An exposed-looking tryptophan on a β-strand is the most distinctive residue of this site on the IS66 family insertion sequence element accessory protein TnpB. The site also takes in the target's N-terminus and a helix. All structures and binding outcomes here were computed, not measured.

Target: MIRVDSIWLATEPMDMRAGTETALARVVAVFGAANPHCAYLFANRRANRMKVLVHDGVGIWLAARRLNQGRFFWPGVRHGSEVELDAEQLQALVLGLPWQRVGAGGIISVL

Starting 70-residue minibinder: DEDDNEFEVDIRREGKRLYVTVEAVGGDSFSRRAYYFLLFLLFSAFPNYSLVDFRPDSGSVFTAEYELRD

This is the structural model for those sequences.
């Protein structure tokens, strides 16, 4: 069974032409390692395309997603180089919805 | 081939239904790789949805339908 325990997002853009090996190298550069049962999220500078690299404990796979209109709500570098997401935040993010709003806990600016 | 683990994904939500289309990039074994991605969506991104239907549309493309459980 595929299990993902942690979801991590890189705030710095990645070239969306990156394949699996290039994306894996980027995961190691940003997060220090590609840990099993983790998902790692990247977007291009325009944040209209994203890729998710998943280490499922057995192997690596890469999923690409594009919005037809609009942009993903990708946090800027002022949030650090990496941000951890929970499942509800990931769901909102991949649907192109705001996910850092009030009600998620912690200190969040109302926009 | 290492690049055969890449997918193009389209996600559309309509009410309680979630329609996911997955295409294996350069792939010749799309069903296994797409199945792993569907499990990721089900358990990690959309834990409140259940798989309702899974249909191969072509040799390298399939569509899955999910329904909100909660």
């Amino acid at each position: 069974m595929i299990r993902v325990d942690s979801i991590w997002l890189a705030t710095e853009p990645m070239d969306m032409r990156a394949g699996t090996e290039t994306a894996l190298a980027r995961v190691v550069a940003v997060f220090g390692a590609a840990n099993p049962h983790c998902a790692y999220l990247f977007a291009n500078r325009r944040a209209n395309r994203m890729k998710v690299l998943v280490h499922d404990g057995v192997g690596i796979w890469l999923a690409a997603r594009r919005l037809n209109q609009g942009r993903f709500f990708w946090p800027g570098v002022r949030h650090g180089s990496e941000v951890e997401l929970d499942a509800e935040q990931l769901q909102a993010l991949v649907l192109g919805l705001p996910w850092q709003r009030v009600g998620a806990g912690g200190i969040i600016s109302v926009l | 081939d290492e690049d055969d683990n890449e997918f193009e994904v389209d996600i559309r939500r309509e009410g309680k239904r979630l329609y996911v289309t997955v295409e294996a990039v350069g792939g010749d074994s799309f069903s296994r790789r797409a199945y792993y991605f569907l499990l990721f969506l089900l358990f990690s991104a959309f834990p409140n949805y259940s798989l309702v239907d899974f249909r191969p549309d072509s040799g390298s493309v399939f569509t899955a339908e999910y329904e909100l459980r909660d």

The binder's first strand paired with the backbone of target Leu62 and Ala64, while its helix and the following loop lay against target Trp61 and the helix bearing Gln91. Below, substituted residues belong to the binder, and the partners they contact belong to the target.

The first candidate was V9I/S44W. Val9 made a backbone hydrogen bond with Ala64, and Ser44 only grazed Val4, Ile7, Ala87 and Leu90. The pair was predicted to strengthen binding greatly and became the parent sequence. Ile9 kept the bond and added packing on Ala63, while Trp44 packed on Val4, Ile7 and Leu90. Both plausibly buried more nonpolar surface, though their contributions were not separated.

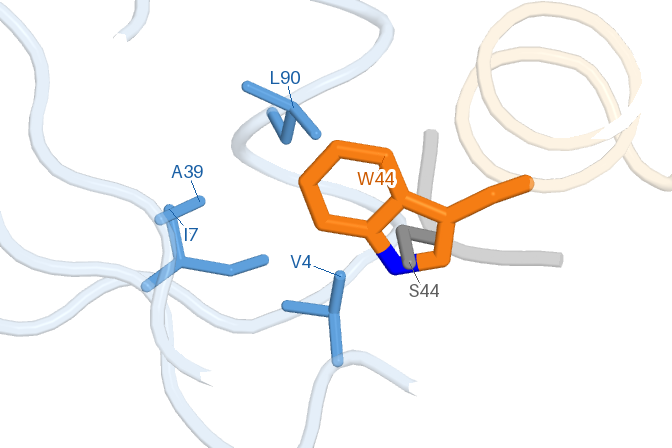
S44W beside target Val4, Ile7, Ala39 and Leu90, with the old side chain gray, the new one orange and target residues blue. Here and below, any dashes link polar atoms that lie close in one sampled model; some don't hold up in repeat predictions, and the text doesn't count them.

W44I replaced the tryptophan lying on Val4, Ile7 and Leu90. It scored below the parent sequence. Isoleucine reached only Val4, so it probably filled this hydrophobic patch less completely.

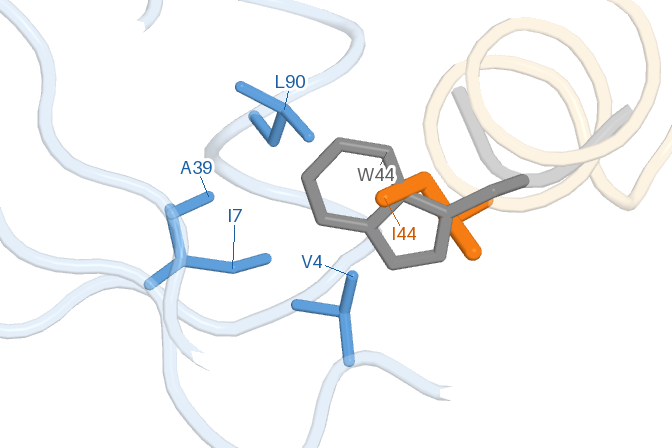
W44I with target Val4, Ile7, Ala39 and Leu90.

F7W/Y36R changed Phe7, which packed on Trp61 and paired with Leu62 and Ala64, and Tyr36, which brushed Ile2. The candidate was predicted to bind far worse. No reliable complex emerged, leaving the cause open between a bulkier ring and a new charge.

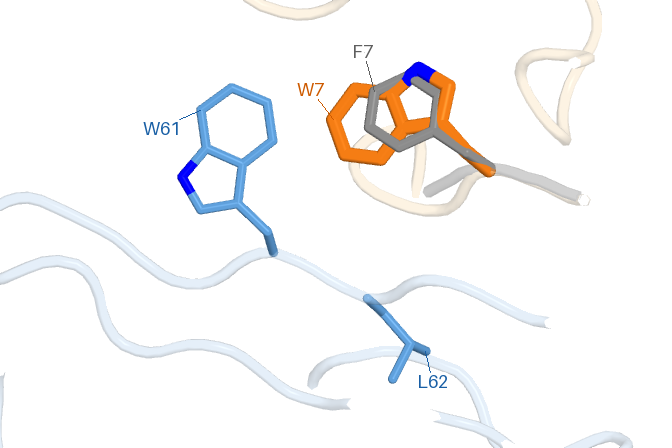
F7W near target Trp61 and Leu62.

F7M/F46L altered Phe7 again, along with Phe46, which rested on Gln91, Val94 and Leu95. It was far inferior by the score. Met7 retained the packing and backbone bonds, while Leu46 kept only Gln91. A flexible chain may suit Trp61 less well than a ring, but either substitution could have contributed.

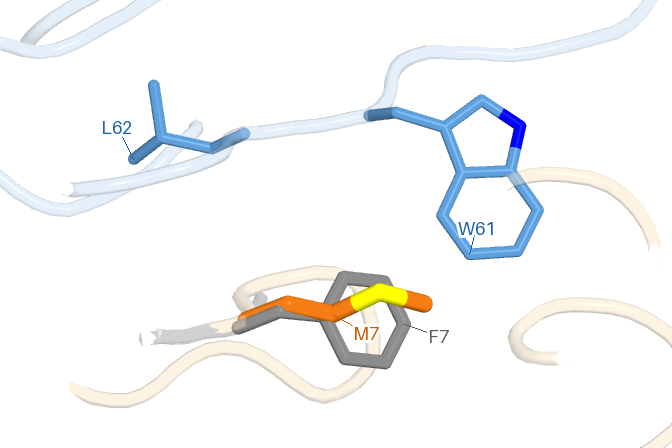
F7M near target Trp61 and Leu62.

F7Y/I11A added a hydroxyl to the ring against Trp61 and shortened Ile11, which packed on Arg65. Predicted binding was much weaker, and no dependable pose was available to explain it.

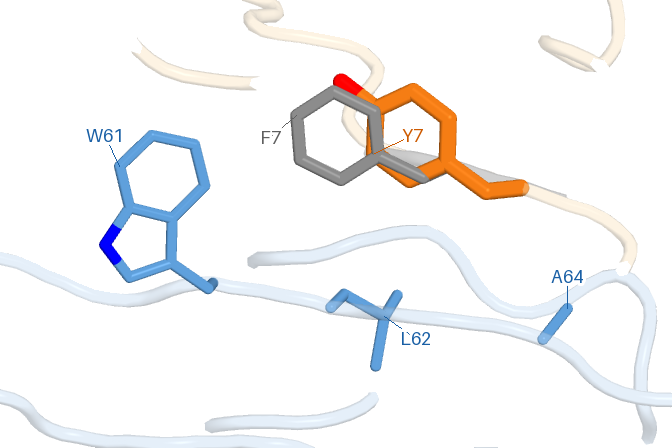
F7Y with target Trp61, Leu62 and Ala64.

F40S removed a helix ring that touched Ile2, Arg3 and Val4. It was predicted to bind more tightly and became the parent sequence. Ser40 packed on Met1 and Ile2, and binder Leu41 and Phe43 gained contacts with Ile2 and Met1, respectively. The smaller side chain probably let the target's N-terminus settle along the helix.

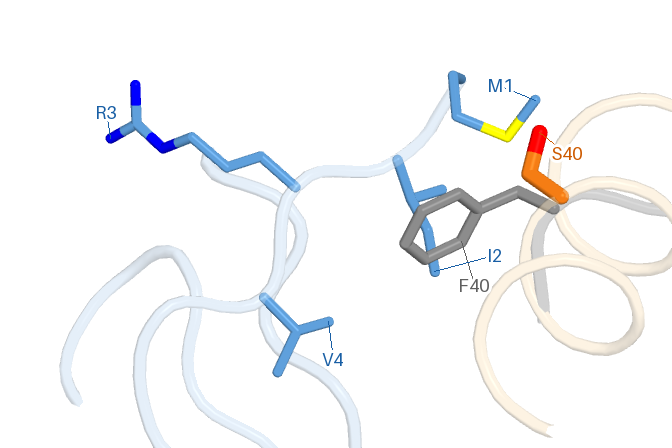
F40S beside target Met1, Ile2, Arg3 and Val4.

A34G/W44I/F46L trimmed Ala34 on Trp61, Trp44 on its hydrophobic patch, and Phe46 on Gln91, Val94 and Leu95. It scored level with the parent sequence, which was retained. All three positions lost contact, but binder Leu18 reached Leu95, Ala45 packed on Leu90 and Ser40 bonded to the Ile2 backbone, perhaps compensating.

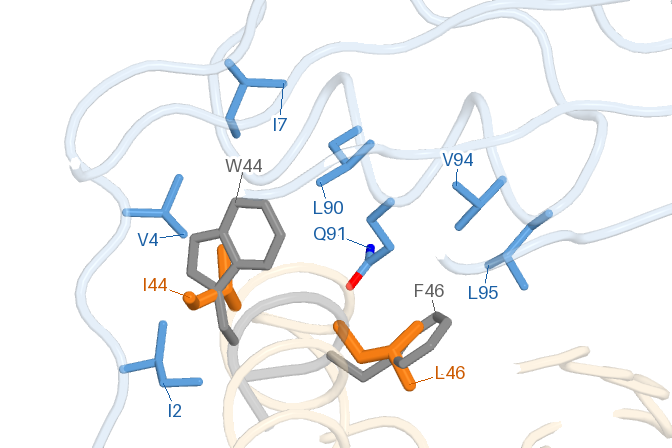
W44I and F46L among target Ile2, Val4, Ile7, Leu90, Gln91, Val94 and Leu95.

F46L/N48S/P56R combined the same Phe46 substitution with changes to Asn48, hydrogen-bonded to Gln91, and Pro56, which had no stable partner. Predicted binding was essentially unchanged, and the candidate was set aside. Ser48 bonded to Gln91 through both backbone and side chain. Leu46 hardly met the target, but binder Ile11 and Leu18 now covered Leu95, possibly standing in for the ring.

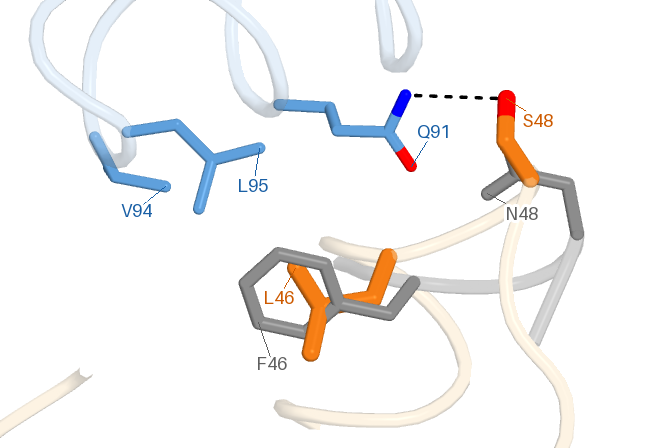
F46L and N48S with target Gln91, Val94 and Leu95.

In D4A/A34G/N48S, the original Asp4 skimmed Trp61, Ala34 packed on it, and Asn48 bonded to Gln91. This candidate scored far below the parent sequence. Ser48 again made both bonds and Ala4 stayed marginal, while Gly34 nearly lost Trp61. That lost packing was a possible cause, although the earlier glycine-containing candidate had held level.

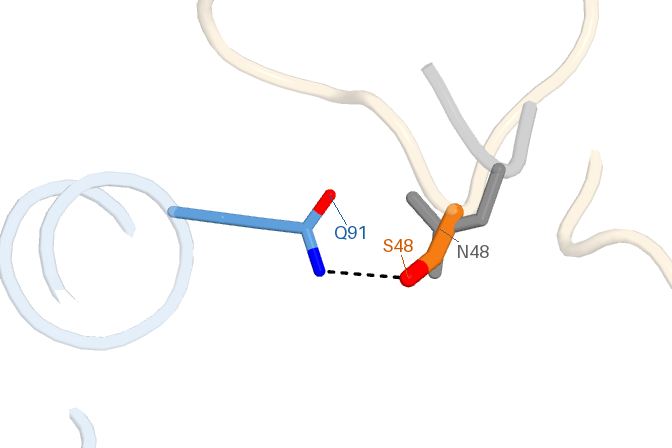
N48S next to target Gln91.

A34G/F54L paired removal of the methyl group on Trp61 with a change at Phe54, which had no lasting target contact. It was predicted to weaken binding sharply. Only the Trp61 contact diminished, though Leu54 might also have disturbed the binder's fold.

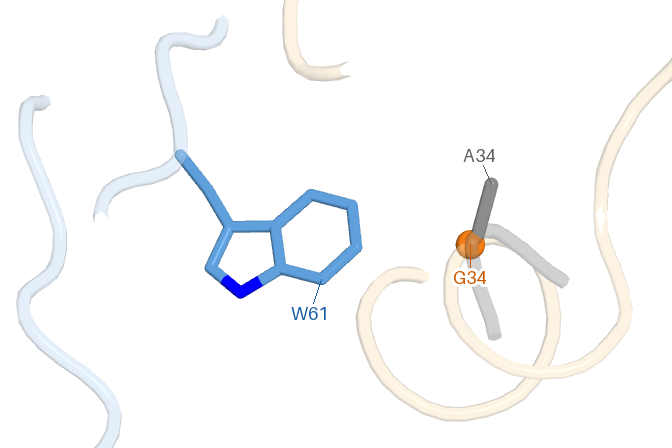
A34G next to target Trp61.

N5S/R12K changed Asn5, which bonded to Thr20 and the backbones of Ile60 and Leu62 while packing on Trp61, and Arg12, which had no steady partner. The result was inferior by the score. Ser5 kept only the Leu62 backbone pairing, and binder Glu6 lost its bonds to Thr20. Serine was probably too short to sustain this polar network.

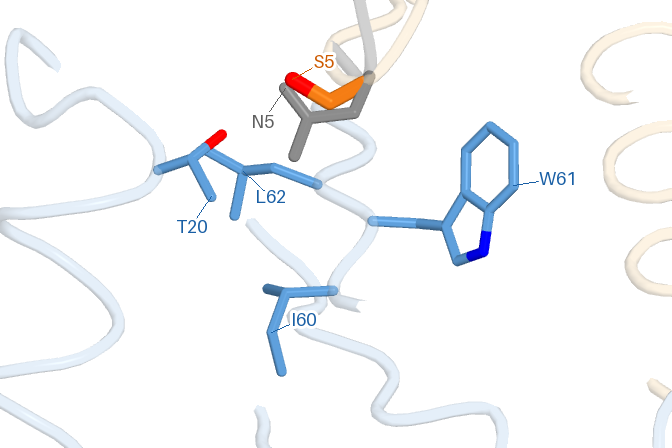
N5S with target Thr20, Ile60, Trp61 and Leu62.

W44I/N48S/D57V replaced Trp44 on Val4, Ile7 and Leu90, Asn48 on Gln91, and Asp57, which made no consistent contact. It was predicted to bind better and became the parent sequence. Ile44 touched only Val4, Ser48 bonded twice to Gln91, and Val57 remained unengaged. Binder Leu18 gained Leu95, and Tyr36 and Ser40 gained packing and a hydrogen bond, respectively, at Ile2. Since W44I alone had scored lower in an earlier parent sequence, the gain seemed to depend on the combination or its background.

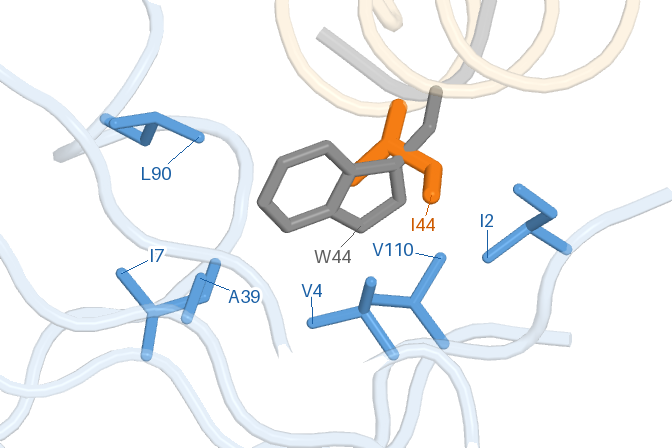
W44I among target Ile2, Val4, Ile7, Ala39, Leu90 and Val110.

P47V replaced the loop proline packed on Ala87, Glu88 and Gln91. It was predicted to bind far more weakly and gave no trustworthy pose. Proline's rigid ring may have held the loop in shape against the target helix.

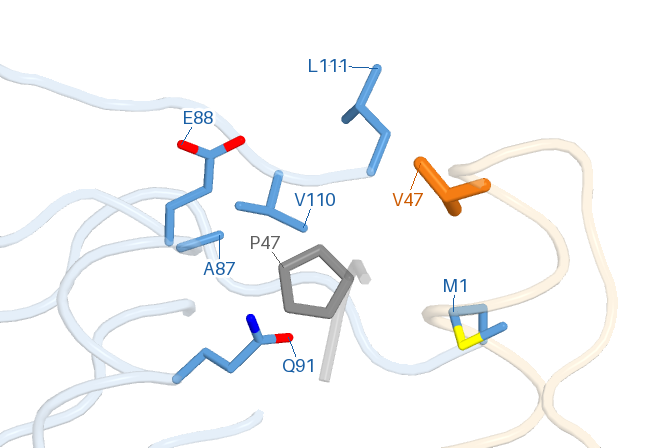
P47V, overlaid on the earlier pose, with target Met1, Ala87, Glu88, Gln91, Val110 and Leu111.

D1N neutralized the side chain of the binder's first residue, which had no persistent contact. The score hardly moved, and the parent sequence stayed. Asn1 was equally unengaged, and binder Tyr36 lost its contacts with Met1 and Ile2 at no evident cost.

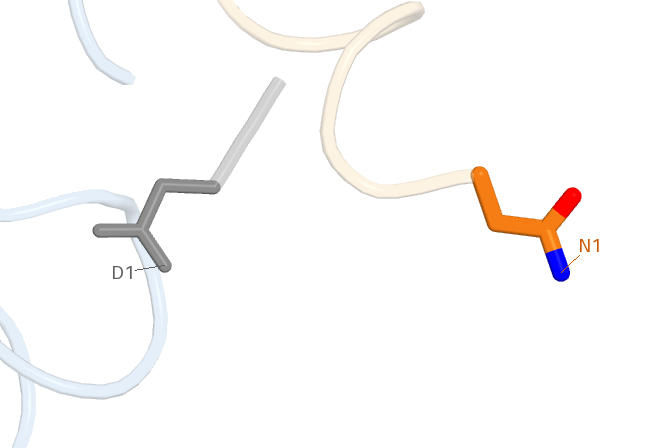
D1N, with the old binder overlaid on the new pose and no target residue close enough to draw.

A34G alone removed the methyl group resting on Trp61. It was predicted to weaken binding severely. Gly34 scarcely reached the ring, and no other contact changed. Lost packing and glycine's poor helix propensity were both plausible causes, evidently offset or avoided in A34G/W44I/F46L.

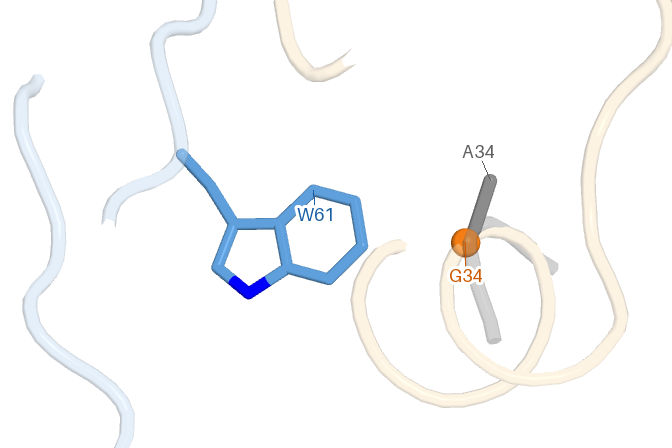
A34G beside target Trp61.

A34G/T63S removed that methyl group and shortened Thr63, which lacked a regular partner. It scored far below the parent sequence. Trp61 was again barely contacted, and binder Glu6 traded its Thr20 bonds for a salt bridge with Lys51. The glycine alone could have accounted for the drop.

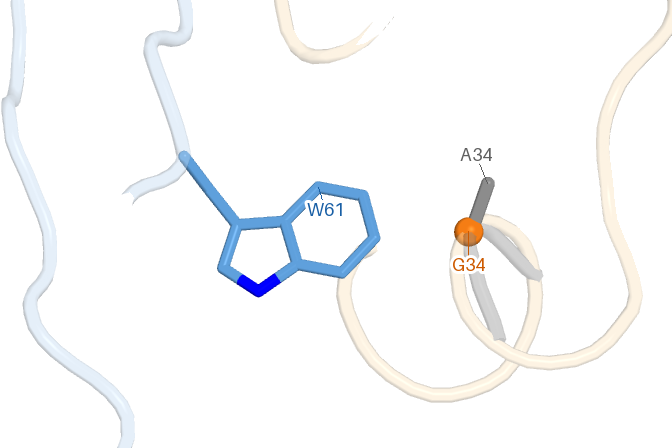
A34G and target Trp61.

I11Q/P47N/S48L changed Ile11 on Arg65, Pro47 on Ala87, Glu88 and Gln91, and Ser48, bonded to Gln91. The candidate was predicted to bind much worse, with no credible pose. Losing proline fitted the P47V result, but leucine also lacked serine's hydroxyl, and none of the three substitutions was isolated.

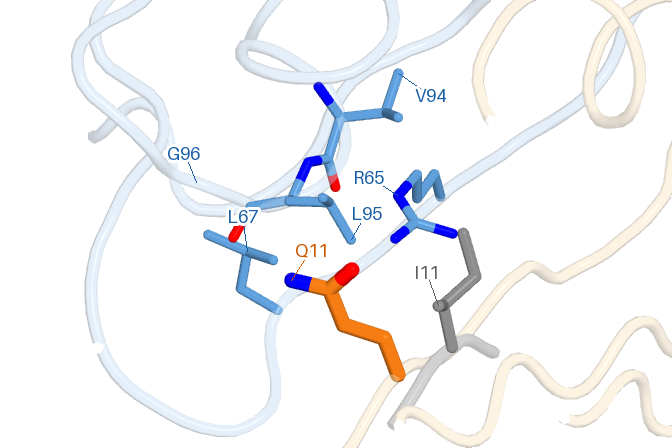
I11Q with target Arg65, Leu67, Val94, Leu95 and Gly96.

The best design overall was the W44I/N48S/D57V candidate, which differed from the start by V9I/F40S/S44I/N48S/D57V. It scored far above the starting design and had a confidently predicted interface.

Final sequence: DEDDNEFEIDIRREGKRLYVTVEAVGGDSFSRRAYYFLLSLLFIAFPSYSLVDFRPVSGSVFTAEYELRD

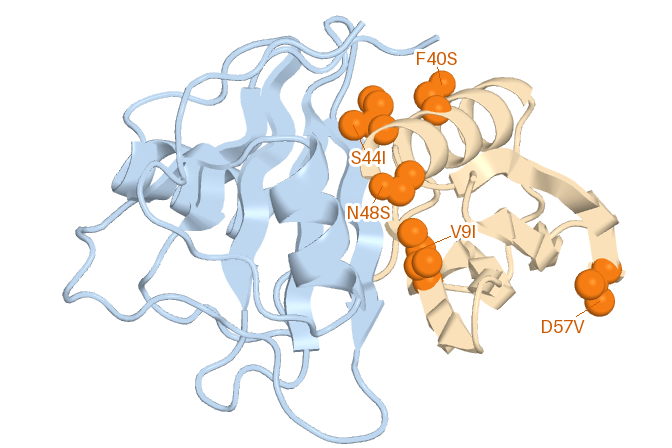
The final complex, with the target pale blue, the binder pale orange and side chains that differ from the start as orange spheres.

The predictions favored a binder strand paired with target Leu62 and Ala64, carrying Asn5 for polar bonds around Thr20, Phe7 against Trp61, and isoleucines at 9 and 11 on Ala63 and Arg65. Every candidate that replaced Phe7 or Ile11 fared much worse, though always with another substitution present. On the binder helix, they favored alanine at 34 against Trp61, a small serine at 40 beside Met1 and Ile2, and a hydrophobic residue at 44 on Val4, whose best size appeared to depend on context. Against the target helix, they favored Pro47 followed by a hydrogen-bonding residue for Gln91, while position 46 tolerated leucine in some combinations. The clearest things to avoid, on these predictions, were glycine at 34, phenylalanine at 40 and loss of the proline at 47.